Q: What surface of the target does this antibody Fv cover?

A: A patch on an ArnR1-like winged helix-turn-helix domain-containing protein from Capnocytophaga. It spans two helices, a strand and the adjoining loop, mixing charged and nonpolar side chains.

Q: Here is the target: MLLEEKIYLLQLIRDVNKGEEVSIPSIDRRIIRKYPEIIYQGKLKMYLSDLEEEGYLAFVDAITLQLTQKGKDCLTLYKPQQE

And the starting Fv: VH: DVQLQESGPSLVKPSQTLSLTCSVTGDTISVFLVSWIRKFPGNRLEYMGYVLRSGKAGYNPSLKSRISITRDTSKNQYYLDLNSVTTEDTATYYCANDYLEYWGQGTLVTVSA VL: DIVLTQSPATLSVTPGNSVSLSCRASQSIEDLLHWYQQKSHESPRLLIKYADTLESGIPSRFSGSGSGTDFTLSINSVETEDFGMYFCQQLYSSLTTFGGGTKLEIK

Predicted complex (target, then binder):
């Protein structure tokens, strides 16, 4: 099970999807403005790097990413932790 | 923190290939890509292109026939090759991370006979 | 290509006065615009992210505003260390572009 902050990041990526590709600057801007308490700004780059390495997302170009099928499947099956 | 440093020759002859290295240190796992940017005399900035951690690169169309950007992730080094240079390629060359948050110190490359 | 047009090309100001620098995009780029400062013999320094968000460590006399096509960098009470070049950059497309720059110089 991924850390809850990484799950929230994957959910944010899904929610801002524009034809399956997502602008990384657009994600960063949203974290700064709307989600600073959920996804600590200083961890964004580390989480994106980890998620790419683990196969949940892929970088398409300098500013664009997309969820892989593994990333999409992860969100379909996700249940919030009860602790 | 990420630190970037450019290295390579400061003088290149016309028609040769300009080859530069960007060495990246510090929090390297957070670097998704490295970009190359140059500043011409007269202070105009030109984005040249990038290379992703995967090795996929993207280039400014004005340079696409002459440019190659590659990387060696085991060394945290990123490479710029610009073929068939002319005096119009004289510029200060920078490497930068992701969204150009951190820039290298820059290296002046003069193309002259 | 997204063209960024900065104006004026040169802006002369007496320290203590306030100024505004303009960047206009050829198409809407939402608020995905950064501002940079570059002093002589230095690398560019990020000042403002996403049109209006001040980068950490940048003095509060700097501020940014705008969205869509028209963007402004404001410097309240210019100090002597503020003189130099200012560039805008769009992050709306993967082929990022820069404006032509505004030179801020002492009047």
């Amino acid at each position: 099970m991924l850390l809850e902050e990484k799950i929230y990041l994957l959910q944010l990526i899904r929610d801002v999807n524009k034809g399956e590709e997502v602008s990384i600057p657009s994600i960063d801007r949203r974290i700064i403005r709307k989600y600073p308490e959920i996804i600590y700004q200083g961890k964004l780059k580390m989480y994106l790097s980890d998620l790419e390495e683990e196969g949940y997302l892929a970088f398409v170009d300098a500013i664009t990413l997309q969820l892989t099928q593994k990333g999409k499947d992860c969100l379909t099956l996700y249940k919030p932790q009860q602790e | 923190d990420v630190q970037l440093q450019e290295s390579g020759p400061s003088l290149v002859k016309p028609s040769q290939t300009l080859s530069l290295t960007c060495s990246v240190t510090g929090d390297t796992i957070s670097v998704f890509l490295v970009s190359w940017i140059r500043k011409f005399p007269g202070n105009r900035l030109e984005y040249m292109g990038y290379v992703l951690r995967s090795g996929k690169a993207g280039y400014n169309p004005s340079l696409k026939s002459r440019i190659s950007i590659t990387r060696d992730t085991s060394k945290n080094q990123y490479y710029l090759d610009l073929n068939s240079v002319t005096t119009e390629d004289t510029a200060t060359y920078y490497c930068a991370n992701d969204y150009l948050e951190y820039w290298g110190q820059g290296t002046l490359v003069t193309v002259s006979a | 290509d997204i063209v960024l047009t900065q104006s004026p090309a040169t802006l002369s100001v007496t320290p203590g006065n306030s100024v505004s620098l303009s960047c206009r995009a050829s198409q809407s780029i939402e608020d995905l615009l950064h501002w940079y400062q570059q002093k002589s013999h230095e690398s560019p320094r990020l000042l403002i992210k996403y049109a209006d968000t001040l980068e950490s460590g940048i003095p509060s006399r700097f501020s940014g505003s705008g969205s869509g096509t028209d963007f402004t960098l404001s410097i309240n009470s210019v100090e002597t260390e503020d003189f130099g070049m200012y560039f805008c950059q769009q992050l709306y497309s993967s082929l990022t572009t820069f404006g032509g720059g505004t030179k801020l110089e002492i009047k």

How should I read the results?

A: Structures and binding changes alike are computed predictions, with nothing measured at the bench. H: and L: mark the binder's heavy and light chains, and target residues have no prefix. Numbering is sequential along each chain. Each round is compared with the baseline, the best design so far.

Q: Round one makes H:Tyr50Glu and L:Asp31Asn. The tyrosine rests against Asp61 and Ala62, and the aspartate forms a salt bridge with Arg29. Does this sacrifice binding strength?

A: Yes, predicted strength falls sharply, and no reliable pose emerges. A negative charge near Asp61 and a lost one near Arg29 could both hurt.

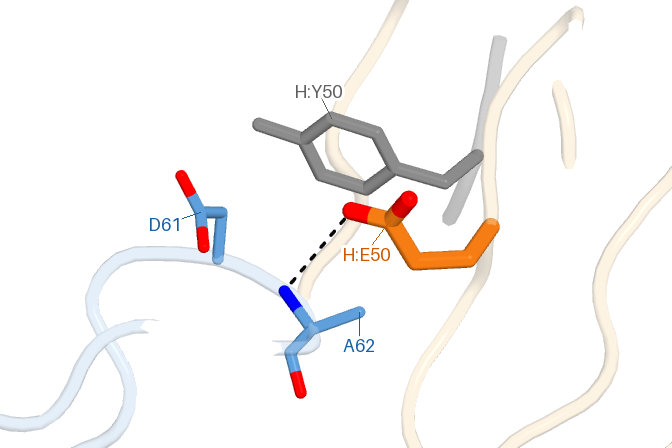
H:Tyr50Glu beside Asp61 and Ala62, with the old side chain gray, the new one orange and target residues blue. Dashes in these pictures mark polar contacts in a single prediction; the text goes by what most predictions agree on, which may be fewer bonds.

Q: L:Ser94 touches Asp61 and hydrogen-bonds to it. True or false: L:Ser94Ala would outperform the baseline.

A: True, it is predicted to bind better and becomes the baseline. Alanine keeps the contact without the hydrogen bond, so the hydroxyl may not repay the cost of shedding its water.

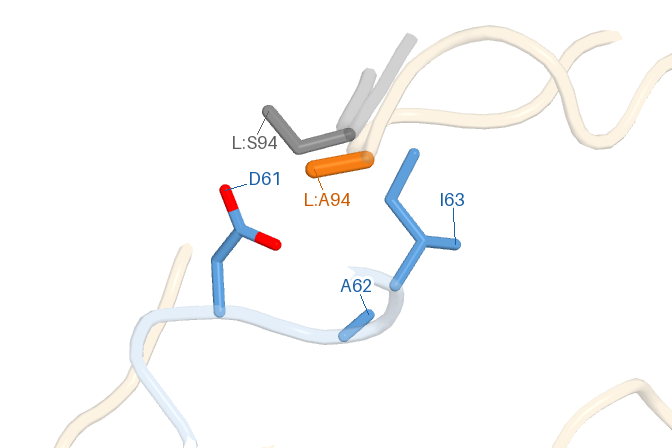
L:Ser94Ala with Asp61, Ala62 and Ile63.

Q: H:Leu52 lies against Phe59 and Asp61, while H:Arg53 hydrogen-bonds to Ser49 and pairs with Glu52. Do H:Leu52Arg and H:Arg53Asn make the binder stickier?

A: No, far less sticky in the prediction. H:Arg52 takes over the Glu52 salt bridge and touches Phe59, but H:Asn53 finds no steady partner. Moving the charge apparently cannot replace the original packing and hydrogen bonding.

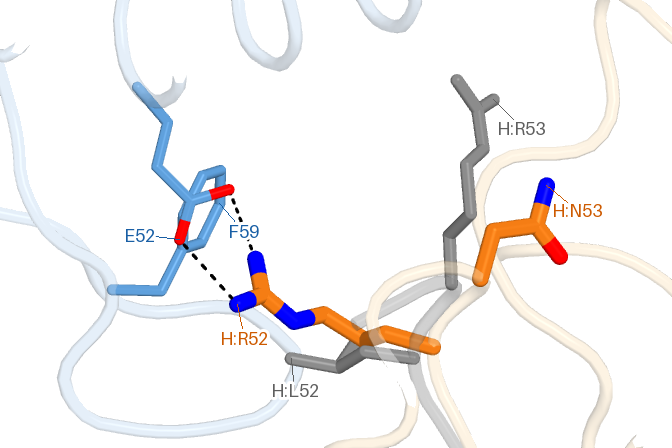
H:Leu52Arg and H:Arg53Asn near Glu52 and Phe59, with the old binder overlaid on the new pose.

Q: H:Leu52Asn replaces that same leucine, and L:Asp52Tyr replaces a salt-bridge partner of Arg33. Does the pair improve recognition?

A: No, predicted recognition worsens greatly. There is no dependable pose to inspect, but a polar amide probably suits Phe59 poorly, and tyrosine cannot balance the charge of Arg33.

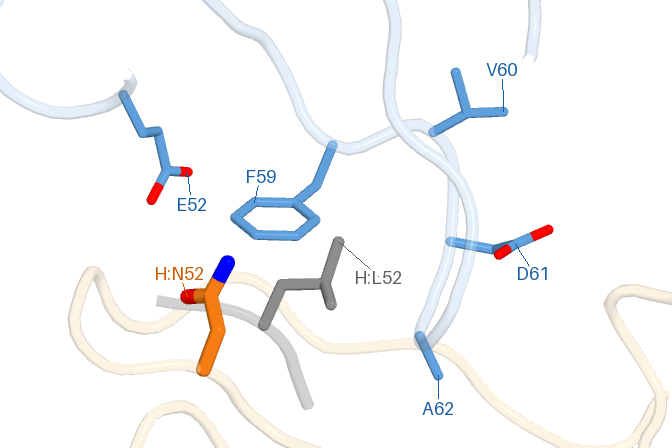
H:Leu52Asn near Glu52, Phe59 and Asp61.

Q: L:Tyr50 nestles among Pro25, Asp28, Arg29 and Ile32, hydrogen-bonding to Asp28, while L:Asp52 pairs with Arg33. With L:Tyr50Phe and L:Asp52Ile, would the binder lose grip?

A: Yes, its modelled grip loosens a great deal. The ring keeps its neighbours and isoleucine touches Arg33, but the Asp28 hydrogen bond and the salt bridge disappear. Packing alone seems insufficient on this charged helix.

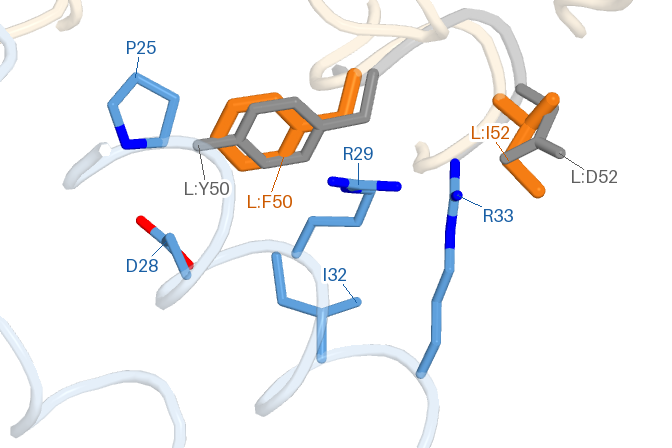
L:Tyr50Phe and L:Asp52Ile with Pro25, Asp28, Arg29, Ile32 and Arg33.

Q: H:Arg53 holds Ser49 and Glu52, and L:Leu91 sits against Pro25. Would H:Arg53Thr with L:Leu91Tyr be a step backward?

A: Yes, predicted binding is much worse, and the pose is uncertain. Threonine lacks arginine's reach and charge, and tyrosine may crowd Pro25. Either could be responsible.

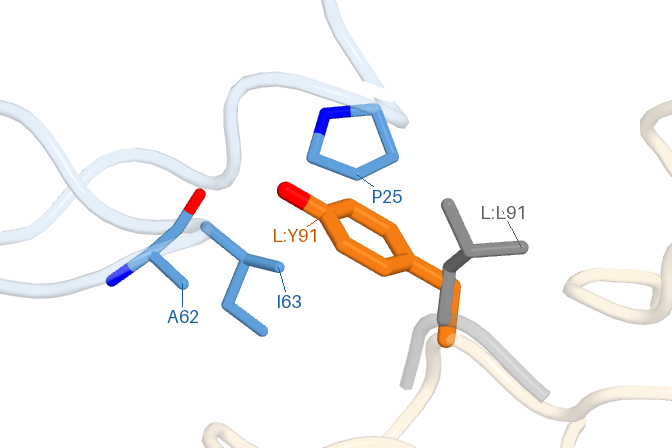
L:Leu91Tyr near Pro25, Ala62 and Ile63, with the variant overlaid on the earlier pose.

Q: H:Tyr50 contacts Asp61 and Ala62, whereas L:Thr53 only grazes Ile32 and Arg33. Do H:Tyr50Arg and L:Thr53Ser sacrifice strength?

A: Yes, a large loss is predicted, with no trustworthy pose. Arginine could in principle pair with Asp61, but the ring's shape may matter more here than charge. The serine's share is unknown.

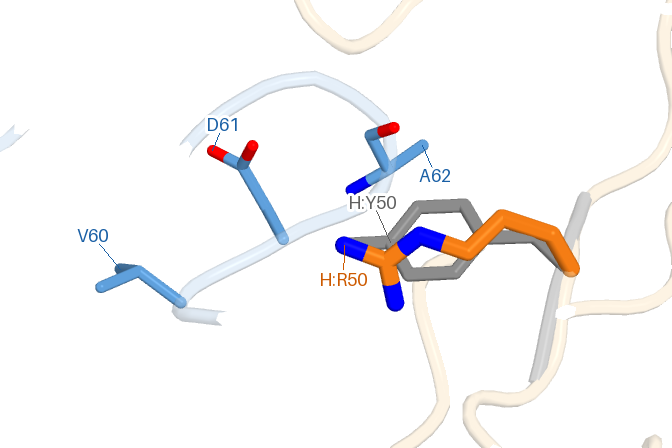
H:Tyr50Arg near Val60, Asp61 and Ala62, with the variant overlaid on the earlier pose.

Q: L:Leu32 touches Pro25 and Arg29. True or false: L:Leu32Phe would outperform the baseline.

A: False, the two roughly tie in predicted binding, so leucine stays. The ring keeps both contacts and reaches Ser26, but that extra contact brings no clear benefit in this baseline.

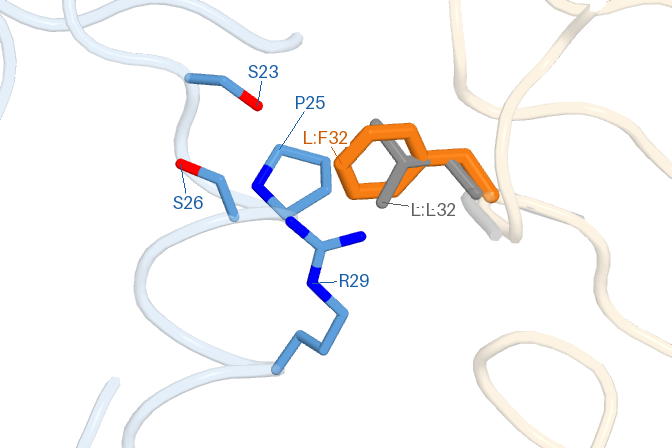
L:Leu32Phe with Ser23, Pro25, Ser26 and Arg29.

Q: H:Asp98 forms a salt bridge with Lys45, and L:Tyr92 brushes Ile63. Do H:Asp98Asn and L:Tyr92Leu make the binder stickier?

A: Yes, it is predicted to be stickier, and both join L:Ser94Ala in the baseline. Asparagine only skims Lys45, and leucine still just brushes Ile63. These contacts do not explain the gain, and neither substitution can be credited alone.

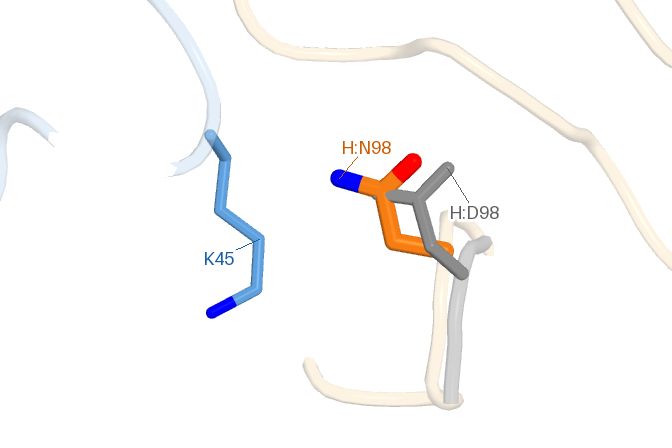
H:Asp98Asn beside Lys45.

Q: H:Ile29 leans on Met46 and makes a backbone hydrogen bond to Ser49. Does H:Ile29Ser improve recognition?

A: No, computed recognition worsens. The backbone bond survives but the Met46 contact goes, suggesting that serine is too small and polar to cover the methionine.

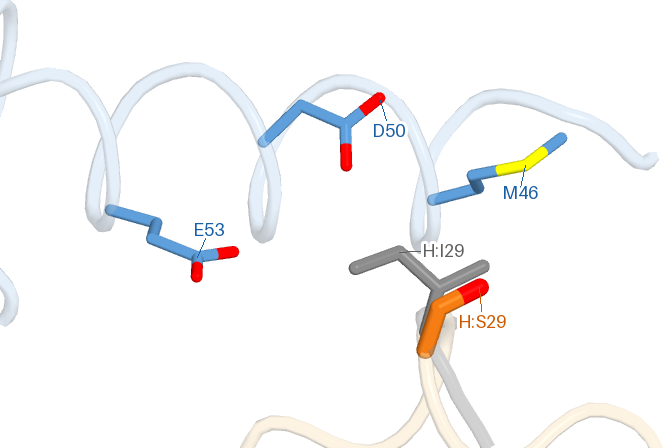
H:Ile29Ser with Met46, Asp50 and Glu53.

Q: L:Leu91Gln changes a leucine resting on Pro25. Would that variant lose grip?

A: Yes, its grip is expected to loosen. Glutamine touches Pro25 and Ile63, but L:Leu32 leaves Pro25, and L:Lys49 sits near Lys45, another positive charge. An amide probably suits this nonpolar spot less well than leucine.

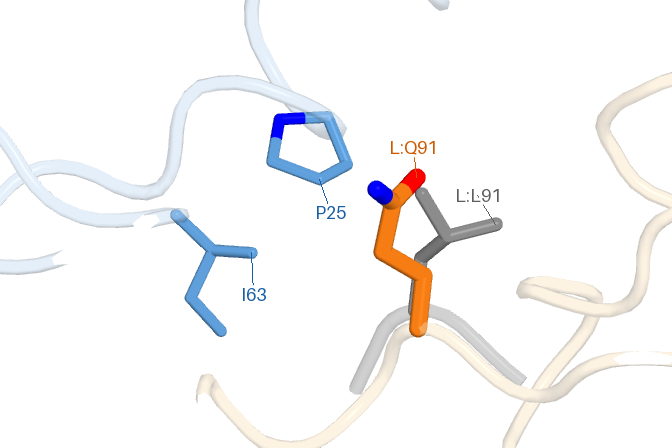
L:Leu91Gln with Pro25 and Ile63.

Q: H:Tyr50 covers Asp61 and Ala62, and L:Leu32 meets Pro25. Would H:Tyr50Leu with L:Leu32Arg be a step backward?

A: Yes, a large one in predicted binding, and the binder cannot be placed reliably. Leucine may fit worse than the flat ring, and arginine may be repelled by Arg29.

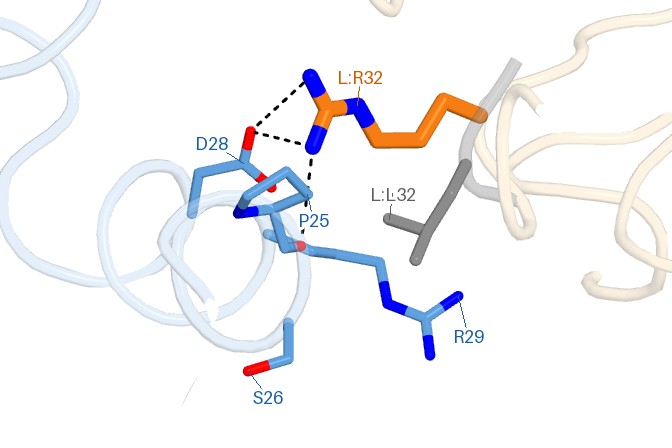
L:Leu32Arg with Pro25, Ser26, Asp28 and Arg29.

Q: H:Tyr99 touches Ile24, Pro25 and Ala62, and hydrogen-bonds to the Ala62 backbone. L:Ser93 scarcely reaches Ile63. Do H:Tyr99Asn and L:Ser93Gly sacrifice strength?

A: Yes, predicted strength drops steeply. Asparagine only grazes Lys45 and Ala62, glycine remains marginal at Ile63, and L:Leu32 loses Pro25. A poorly satisfied amide or a floppier light-chain loop could be at fault, so this round does not isolate the ring's value.

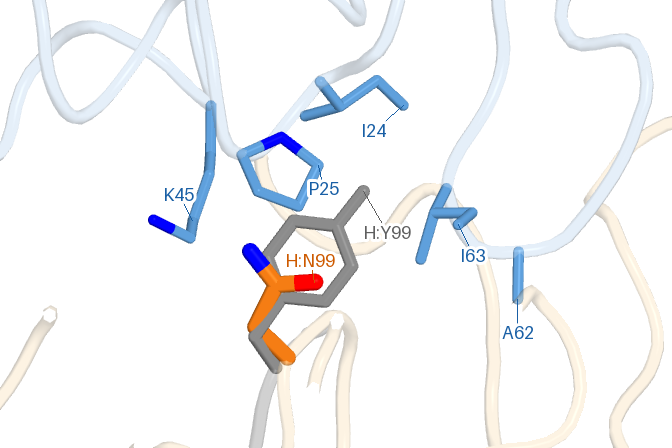
H:Tyr99Asn with Ile24, Pro25, Lys45, Ala62 and Ile63.

Q: L:Leu32 contacts Pro25, and the framework residue L:Lys49 lightly touches Ile32. True or false: L:Leu32Ile with L:Lys49Arg would outperform the baseline.

A: False, it is predicted to underperform badly. Isoleucine keeps the Pro25 contact, but arginine lies near Lys45. H:Tyr99 loses Pro25 and its hydrogen bond to Ala62, and L:Asp31 loses a salt bridge with Arg33. Repulsion or altered shape may be unsettling the neighbours.

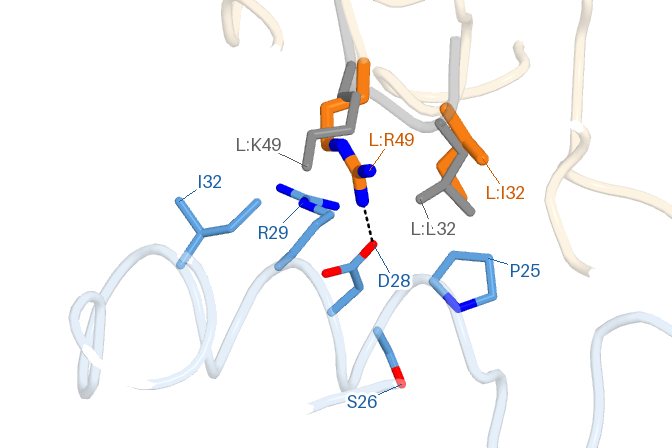
L:Leu32Ile and L:Lys49Arg near Pro25, Asp28, Arg29 and Ile32.

Q: H:Tyr99 engages Ile24, Pro25 and Ala62, and L:Leu32 also meets Pro25. Do H:Tyr99Gly and L:Leu32Phe make the binder stickier?

A: Yes, stickier by prediction, and both enter the baseline. Glycine merely brushes Lys45, while the new ring covers Pro25, Ser26 and Arg29. H:Phe32 gains Leu48 and Ser49, and H:Asn98 makes a backbone hydrogen bond to Lys45. Since L:Leu32Phe alone ties on an earlier baseline, removing the tyrosine may let surrounding residues settle closer, though glycine is not tested alone.

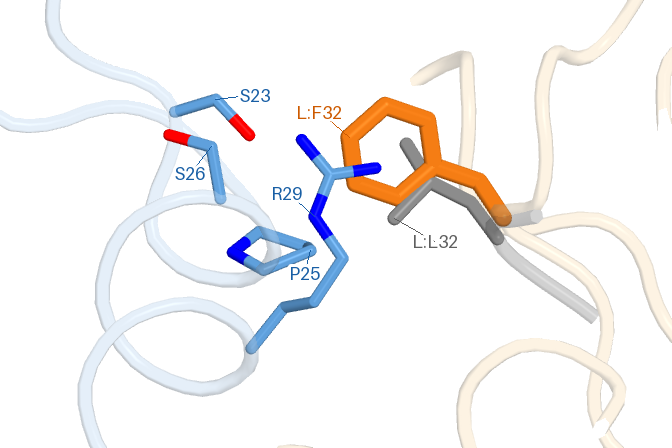
L:Leu32Phe beside Ser23, Pro25, Ser26 and Arg29.

Q: Which design is best overall?

A: The one carrying H:Asp98Asn, H:Tyr99Gly, L:Leu32Phe, L:Tyr92Leu and L:Ser94Ala. It is predicted to bind far better than the start, with a confidently modelled interface.

Its sequence is: VH: DVQLQESGPSLVKPSQTLSLTCSVTGDTISVFLVSWIRKFPGNRLEYMGYVLRSGKAGYNPSLKSRISITRDTSKNQYYLDLNSVTTEDTATYYCANNGLEYWGQGTLVTVSA VL: DIVLTQSPATLSVTPGNSVSLSCRASQSIEDFLHWYQQKSHESPRLLIKYADTLESGIPSRFSGSGSGTDFTLSINSVETEDFGMYFCQQLLSALTTFGGGTKLEIK

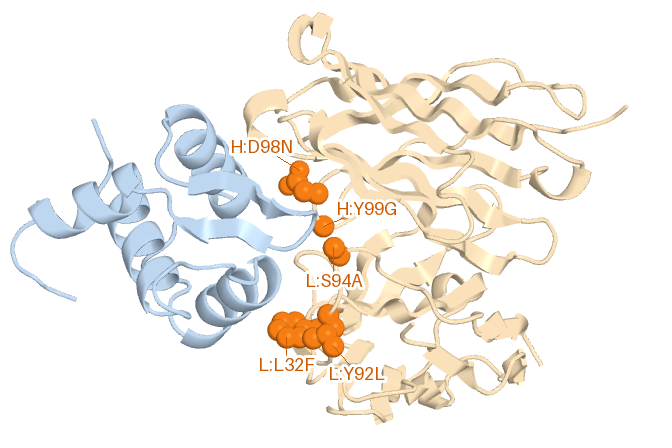
The final complex, with the target pale blue, the binder pale orange and side chains that differ from the start as orange spheres.

Q: What does this target want from a binder?

A: The predictions favor nonpolar packing supported by well-placed charges. On the heavy chain, that means aromatic H:Phe32 near Leu48 and Phe59, H:Tyr50 over Asp61 and Ala62, and hydrophobic H:Leu52 and H:Ile29. On the light chain, L:Phe32, L:Tyr50 and L:Leu91 surround Pro25, with the tyrosine also hydrogen-bonding to Asp28.

The favored design pairs H:Arg53 with Glu52, H:Glu101 with Lys45, L:Lys49 with Asp28, and the acidic L:Asp31 and L:Asp52 with the Arg29 and Arg33 patch. The predictions also favor small L:Ala94 and, alongside their partner substitutions, neutral H:Asn98 and minimal H:Gly99.

They disfavor polar replacements for H:Ile29 and L:Leu91. Less certainly, because the substitutions come in pairs, they disfavor replacing H:Tyr50, H:Leu52 or H:Arg53, removing those light-chain acids, or bringing arginine near Arg29 or Lys45.